The target is an ArsR/SmtB family transcription factor from Brevibacterium oceani: MPNADADERDDAVFKALANPTRRRILDLVRTGPLSTGEVCEAFPDLDRTTVLQHIRVLEGAELLTGRKEGRTRQLALAPLPIKRIHDRWIDDYTRAAVGLLARLDDET

The starting binder is a nanobody, numbered sequentially along its chain: QVQLQESGGGLVQAGGSLRLSCAASGSSVRDSIMTWYRQAPGKQREWVATMFSDGEKLYASSVEGRFTLSRDNAKNTVYLQMNSLKPEDTAVYYCNLAEGFDSYWGQGTQVTVSS

Modelled complex:
Amino acid sequence: MPNADADERDDAVFKALANPTRRRILDLVRTGPLSTGEVCEAFPDLDRTTVLQHIRVLEGAELLTGRKEGRTRQLALAPLPIKRIHDRWIDDYTRAAVGLLARLDDET
Amino acid sequence: QVQLQESGGGLVQAGGSLRLSCAASGSSVRDSIMTWYRQAPGKQREWVATMFSDGEKLYASSVEGRFTLSRDNAKNTVYLQMNSLKPEDTAVYYCNLAEGFDSYWGQGTQVTVSS
């Protein structure tokens, strides 16, 4: 029972992260909360419905939290699911992969 | 430790221009997500613009076309060029640096646009 629930949570996180727009949304809200409207405005080449679907996927993976503040909904990063992925899947498996990614970032 | 120092704020008449600077130490602006926020008295902090490490830039619709992000990696500094300023742009502007899951804030610089 605990393993099946943990696998479903991990799958949801991996699926949510396997999209460049969703990773951009996470990066955007890392610094502080943005309203749903502000996130939609940040991607003018995507229609609002598409961005809202991405937000729903991220909330379903518990990577974003939403809170009503008056008439707006404020979105914030929830980092705990990523920490669980890091601890279970990244930290255990290789520091070399992290080193390789750091070298690729230097090639701009 | 990461430190951010905003500068370039001031009083300007509507239609004028200002350039804000955010100088970072302790981390690289090139490798970080750099964001400007603003907050007017009595209002919530509002997102203004973000530059990602790959150089992509996103702007709030209220400033798009008027504000331009740039950076100077050698000086470890991000700039916000603000043109065609309006009284509603009046706020304290804050720089934020995000690296991994950590983020850091500057002290803010006041921008006041008079009509």
């Amino acid at each position: 029972m605990p393993n099946a629930d943990a696998d479903e949570r991990d799958d949801a996180v991996f699926k949510a992260l396997a999209n460049p727009t969703r990773r951009r949304i996470l990066d955007l809200v890392r610094t502080g909360p943005l309203s749903t409207g502000e996130v939609c405005e940040a991607f003018p080449d995507l229609d609002r419905t598409t961005v809202l679907q991405h937000i729903r996927v991220l909330e379903g993976a518990e990577l974003l939290t939403g809170r009503k503040e008056g008439r707006t909904r404020q979105l914030a990063l929830a980092p705990l699911p990523i920490k669980r992925i890091h601890d279970r899947w990244i930290d255990d498996y290789t520091r070399a992969a992290v080193g390789l990614l750091a070298r690729l970032d230097d090639e701009t | 430790q990461v430190q951010l120092q905003e500068s370039g704020g001031g009083l300007v008449q509507a239609g004028g221009s200002l350039r804000l600077s955010c100088a970072a130490s302790g981390s690289s602006v090139r490798d970080s997500i750099m964001t400007w926020y603003r907050q007017a008295p009595g209002k919530q902090r509002e997102w203004v613009a973000t530059m990602f490490s790959d150089g992509e830039k996103l702007y709030a619709s209220s400033v798009e076309g008027r504000f331009t992000l740039s950076r100077d990696n050698a000086k470890n500094t991000v700039y916000l060029q603000m043109n065609s300023l309006k009284p509603e742009d009046t706020a304290v502007y804050y720089c934020n640096l995000a690296e991994g899951f950590d983020s850091y804030w500057g002290q803010g610089t006041q921008v006041t646009v008079s009509s």

The site centres on the target's helical stretch from R24 to T31, the following loop, and residues E38 to F43. The nanobody's CDR2 meets target R24, CDR3 lies by target R30 and T31, and framework W47 rests on target L28, L34, E38 and A42.

All structures and binding effects here are computed, not measured in a laboratory. Each mutant is made from the template, the best nanobody so far.

## Mutant 1

S32->N and K57->I change residues with no steady target contact, while S103->R replaces a CDR3 serine that only grazes target T31. Computed binding goes up sharply, and all three mutations enter the template.

R103 hydrogen bonds to the backbone of target V29 and R30 and lies against T31 and G32. Binder I33 also gains contact with target T31. Arginine probably suits the exposed carbonyls at this helix end, although its effect is not isolated here.

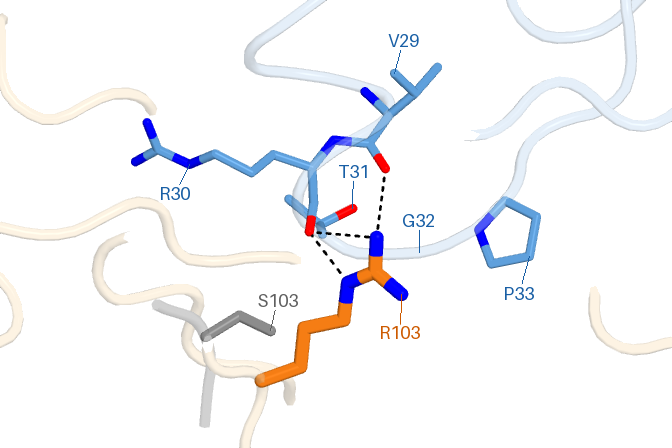
S103->R near target V29 to P33, with the old side chain gray, the new one orange and the target blue. These views use one predicted model apiece and draw its polar contacts as dashes; the text counts only contacts that most of the models share.

## Mutant 2

D54->E and E56->D alter the acids paired with target R24, and R103->Y replaces the arginine bonded to the target backbone. The mutant is far less likely to bind, by the model.

No reliable pose emerges. Both acids keep their charge, so their altered reach or the missing arginine may be responsible.

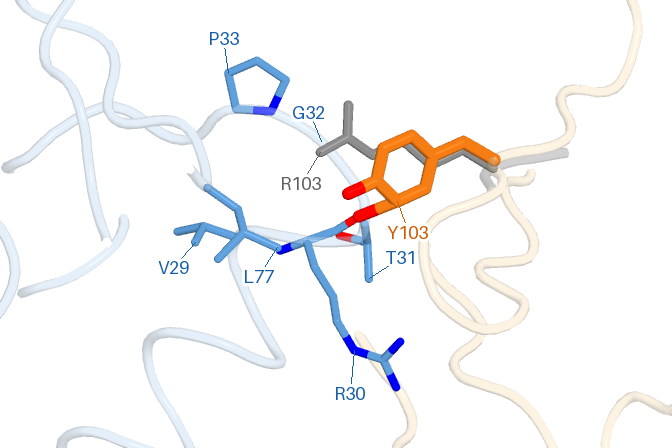
R103->Y beside target V29 to P33 and L77.

## Mutant 3

F52->W enlarges the ring on target R24, D27 and L28, L58->G removes the side chain on target A42 and F43, and N96->R replaces an amide bonded to target T31's backbone. Together they are predicted to weaken binding greatly.

The new contacts are uncertain. Crowding at 52 and 96 and a gap at 58 are all plausible.

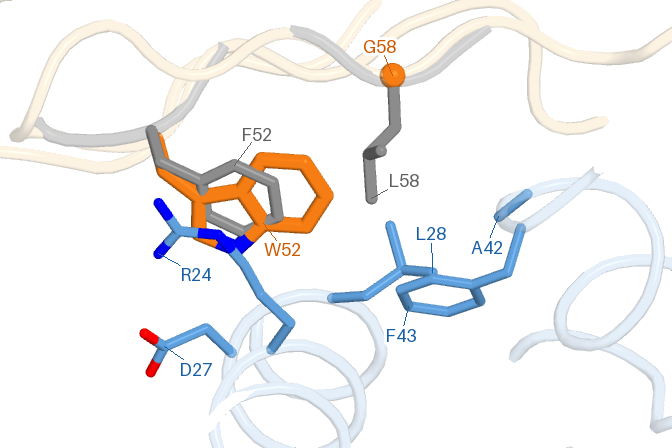
F52->W and L58->G on the template's pose, with target R24, D27, L28, A42 and F43.

## Mutant 4

D54->R reverses a charge facing target R24, and Y59->R changes a residue that brushes target E41 and A42. F101->Y adds a hydroxyl to the ring against target R30, L77 and P79. Computed binding falls steeply.

The nanobody cannot be placed with confidence, but repulsion between R54 and target R24 is one likely cost.

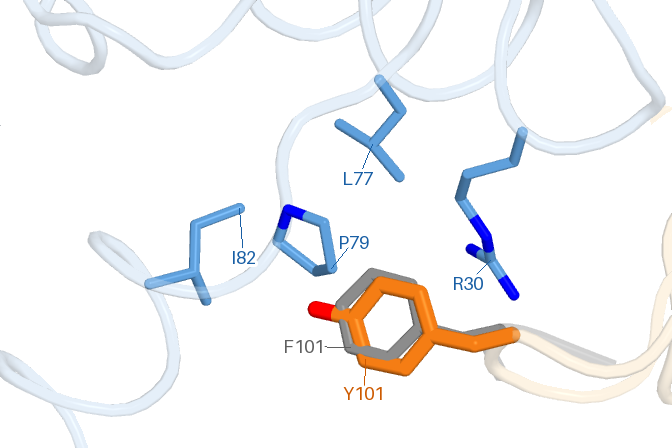
F101->Y near target R30, L77, P79 and I82.

## Mutant 5

N96->Q lengthens the amide at target T31, and F101->I removes the ring on target R30, L77 and P79. The pair is predicted to be very damaging.

There is no dependable structure to inspect. One residue stays polar and the other hydrophobic, which suggests that length or shape matters at one or both positions.

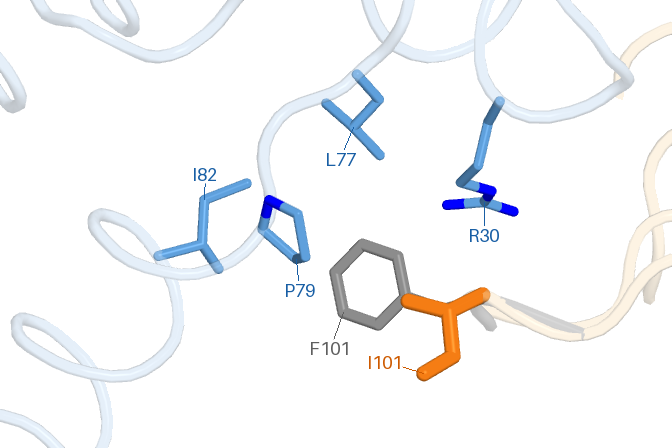
F101->I on the template's pose, near target R30, L77 and P79.

## Mutant 6

F52->L and E56->I replace residues lying against target R24, and G100->K changes a glycine whose backbone bonds to target R30. By the model, binding becomes much less likely.

The pose is unresolved. Isoleucine cannot keep E56's salt bridge, and lysine may be unwelcome beside the target's positive R30.

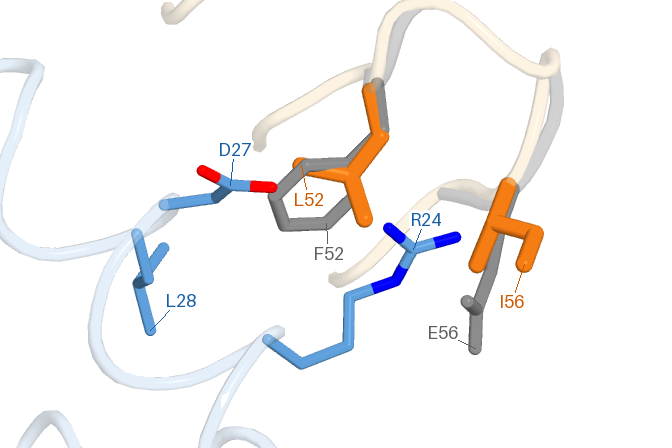
F52->L and E56->I on the template's pose, with target R24, D27 and L28.

## Mutant 7

F52->H makes the ring on target R24, D27 and L28 more polar, while N96->D puts a charge at target T31. Computed binding drops a long way.

No contacts can be assigned. Histidine may cover target L28 less well, and the aspartate side chain cannot donate a hydrogen bond to a backbone carbonyl.

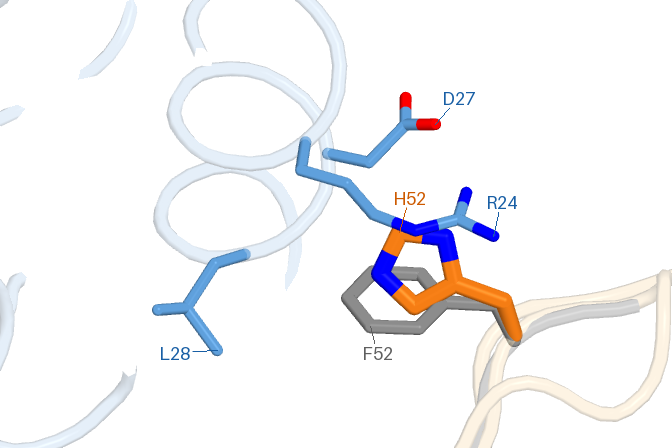
F52->H on the template's pose, with target R24, D27 and L28.

## Mutant 8

F52->N and D54->N swap the ring and an acid at target R24 for amides, and F101->I changes the ring on target L77 and P79. The set is predicted to weaken binding severely.

The model finds no convincing arrangement, perhaps because aromatic packing and a salt bridge go together.

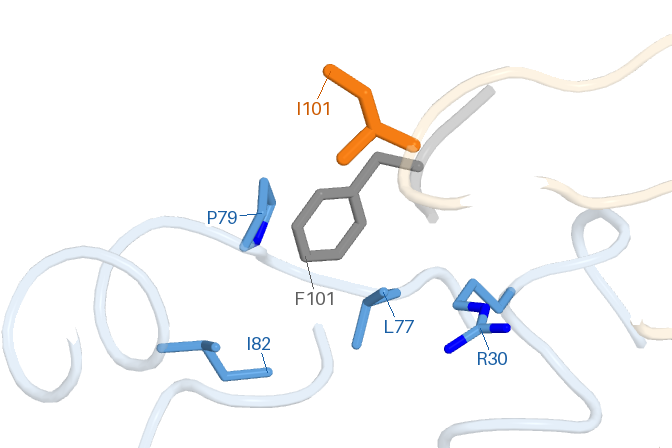
F101->I on the template's pose, beside target R30, L77, P79 and I82.

## Mutant 9

D54->Y replaces a partner of target R24, L58->A trims the side chain on target A42 and F43, and R103->T shortens the residue spanning target V29 to G32. Computed binding goes down.

Y54 makes no steady contact, A58 reaches only target A42, and T103 touches only target T31. Binder I33 gains contact with target R30, apparently too little to offset the lost salt bridge, hydrogen bonds and packing.

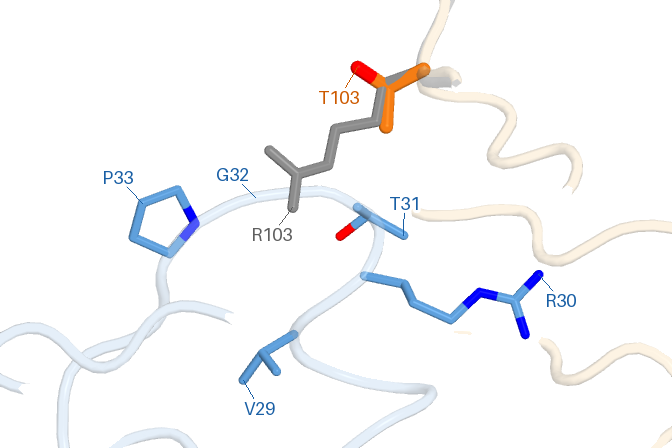
R103->T beside target V29 to P33.

## Mutant 10

I33->F enlarges a residue on target D27 and T31, A98->M enlarges another on T31, and E56->L removes an acid paired with target R24. This mutant is much less likely to bind, by the model.

Its placement is uncertain. Added bulk may crowd target T31, on top of the lost charge pair.

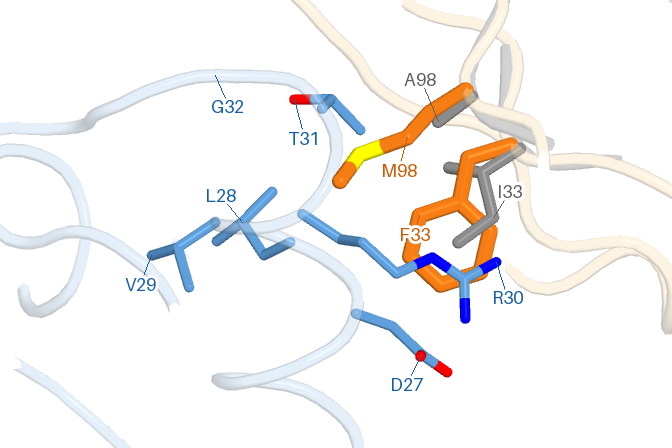
I33->F and A98->M on the template's pose, along target D27 to G32.

## Mutant 11

D54->F removes a charge at target R24, L58->A shortens the residue on target A42 and F43, and G100->Y replaces the glycine bonded to target R30. The combination is predicted to be highly damaging.

No trustworthy pose results. Mutant 9 retains one with A58 and an aromatic residue at 54, so suspicion falls on Y100, which may distort CDR3.

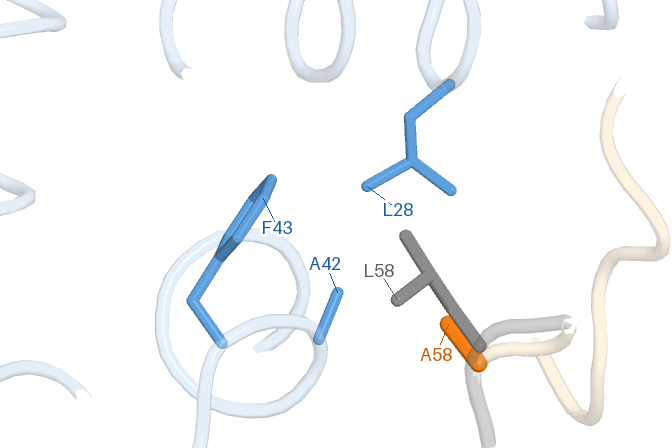
L58->A near target L28, A42 and F43.

## Mutant 12

N32->S and I57->K restore starting residues at positions without steady contacts, and R103->D reverses the charge beside target V29 and R30. Computed binding goes down greatly.

The nanobody has no settled placement. It differs from the starting design only at 103, which suggests that the carbonyls at the target's helix end disfavor an acid.

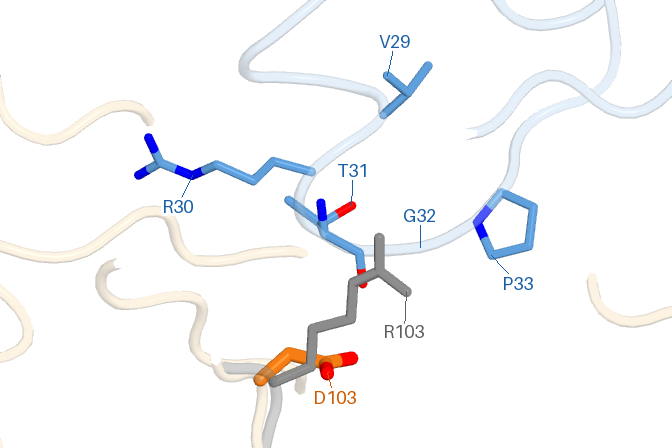
R103->D on the template's pose, beside target V29 to P33.

## Mutant 13

D31->T changes a binder residue with no steady contact, and R103->S restores serine where arginine spans target V29 to G32. The pair is predicted to weaken binding.

Binder T31 still has no steady partner. S103 bonds to the backbone of target T31 but does not reach V29 or R30. This supports arginine as the source of mutant 1's gain, though D31->T may also matter here.

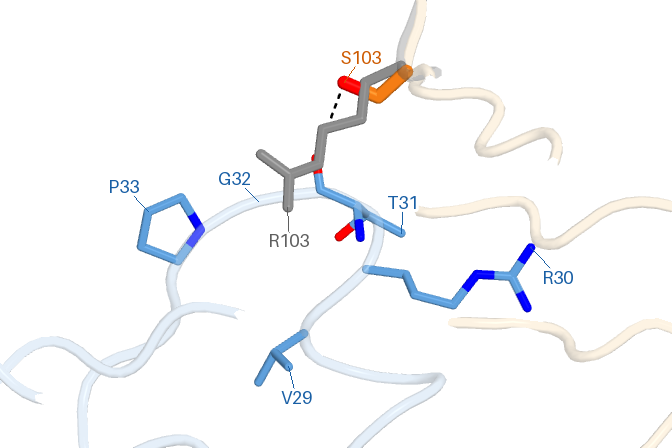
R103->S beside target V29 to P33.

## Mutant 14

F52->E replaces the ring on target R24, D27 and L28, F101->V the ring on target R30, L77 and P79, and R103->N the arginine at the helix end. Modelled binding becomes far less likely.

The contacts cannot be read reliably. Smaller side chains probably lose packing, and E52 may repel target D27.

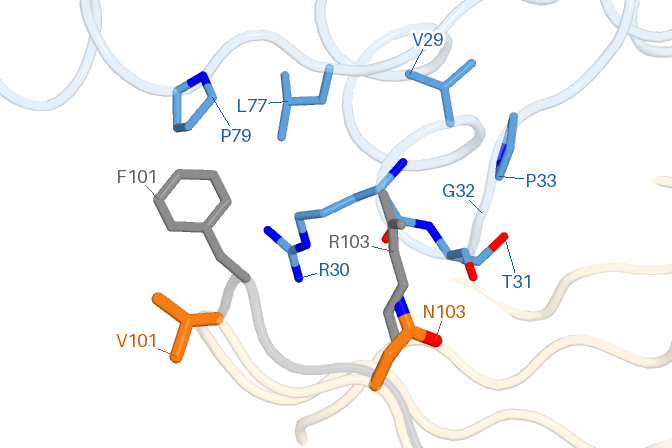
R103->N and F101->V on the template's pose, with target V29 to P33, L77 and P79.

## Mutant 15

D54->L, N96->S and R103->F replace polar partners of target R24, T31 and the V29 and R30 backbone, respectively. They are predicted to weaken binding markedly.

No clear pose is found. Leucine and phenylalanine cannot supply those polar bonds, and serine may be too short to stand in for N96.

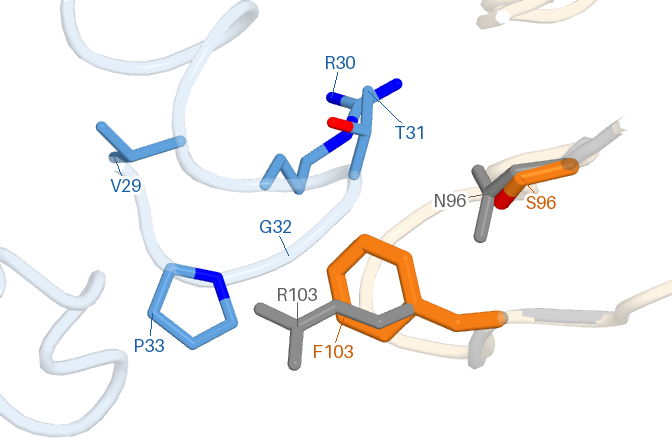
R103->F and N96->S on the template's pose, beside target V29 to P33.

## Mutant 16

I33->N makes the residue on target D27 and T31 polar, N96->R enlarges another on T31, and G100->V adds a side chain by target R30. Computed binding declines steeply.

The geometry remains uncertain. Poorer packing around target T31 or a strained CDR3 backbone could each contribute.

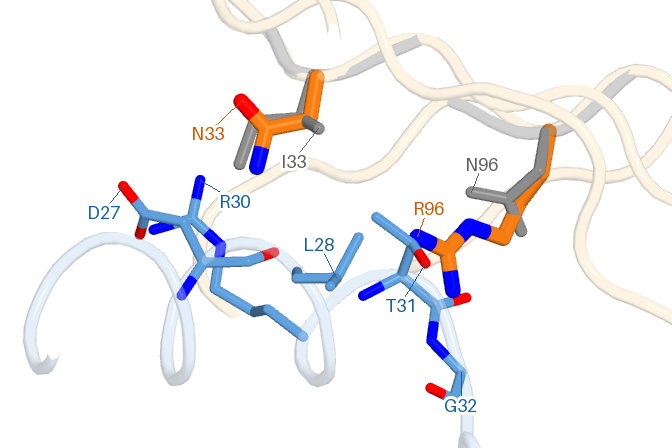
I33->N and N96->R on the template's pose, near target D27, R30 and T31.

## Mutant 17

A98->T slightly enlarges a residue on target T31, and D102->G removes an acid with no steady contact. The pair is predicted to be advantageous, and both join the template.

T98 touches target R30 as well as T31, while G102 has no steady contact. Binder L58 gains target R24, and binder T35 loses target T31. Threonine may fill a small space and glycine may let CDR3 settle, but their effects cannot be separated.

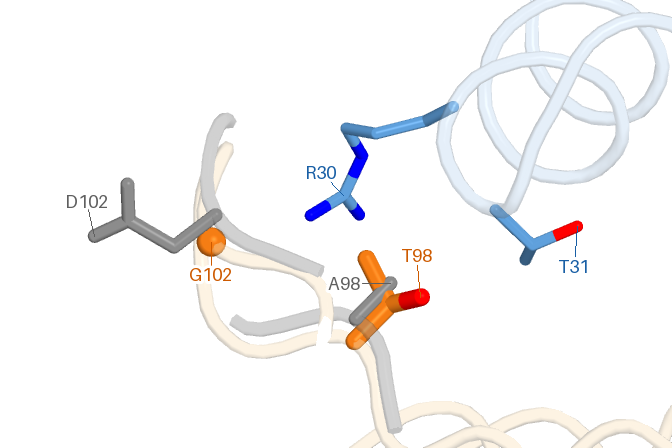
A98->T and D102->G near target R30 and T31.

## Mutant 18

I33->V shortens the residue on target D27 and T31, L58->F enlarges the one on target R24, A42 and F43, and N96->R replaces the amide bonded to target T31. By the model, the mutant is far less likely to bind.

It yields no credible pose. Every mutant carrying R96 fares similarly, hinting at too little room there, though other mutations always accompany it.

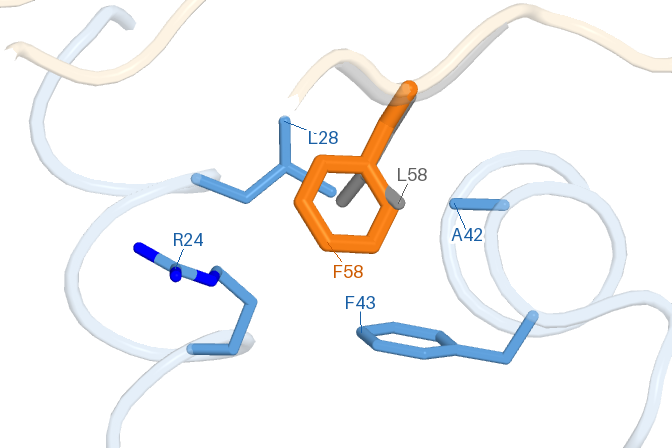
L58->F on the template's pose, with target R24, L28, A42 and F43.

## What the predictions favor

The best design is mutant 17, carrying S32->N, K57->I, A98->T, D102->G and S103->R. Its predicted binding is far better than the starting design's, with moderate confidence in the interface.

Its sequence is: QVQLQESGGGLVQAGGSLRLSCAASGSSVRDNIMTWYRQAPGKQREWVATMFSDGEILYASSVEGRFTLSRDNAKNTVYLQMNSLKPEDTAVYYCNLTEGFGRYWGQGTQVTVSS

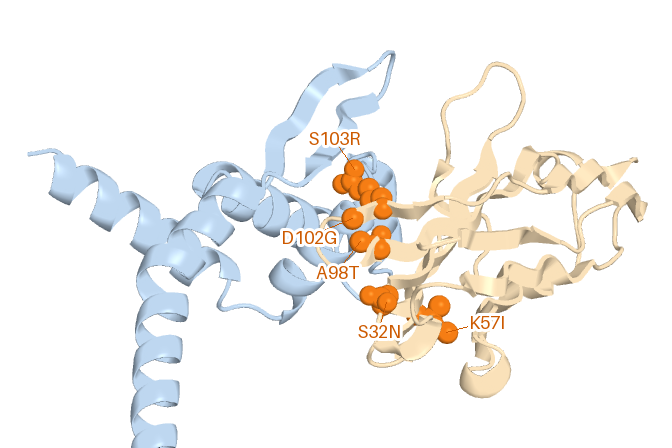
The final complex, with the target pale blue, the binder pale orange and side chains that differ from the start as orange spheres.

At the target's helix end, the predictions favor arginine at binder 103, long enough to hydrogen bond to target R30's backbone while covering T31 and G32. Nearby they favor compact residues: hydrophobic I33, the amide N96, a small T98 and glycine at 100. Target R24 is best met by the acids D54 and E56, with aromatic F52 and aliphatic L58 packed alongside, while F101 covers target R30, L77 and P79. Framework Y37, W47, T50 and S61 also carry the interface but are untested.

The predictions disfavor short, acidic or aromatic residues at 103, loss of the acids facing target R24, large side chains at 96, 98 or 100, and replacement of F52 or F101. Because every mutant combines mutations, these preferences for single positions remain inferences.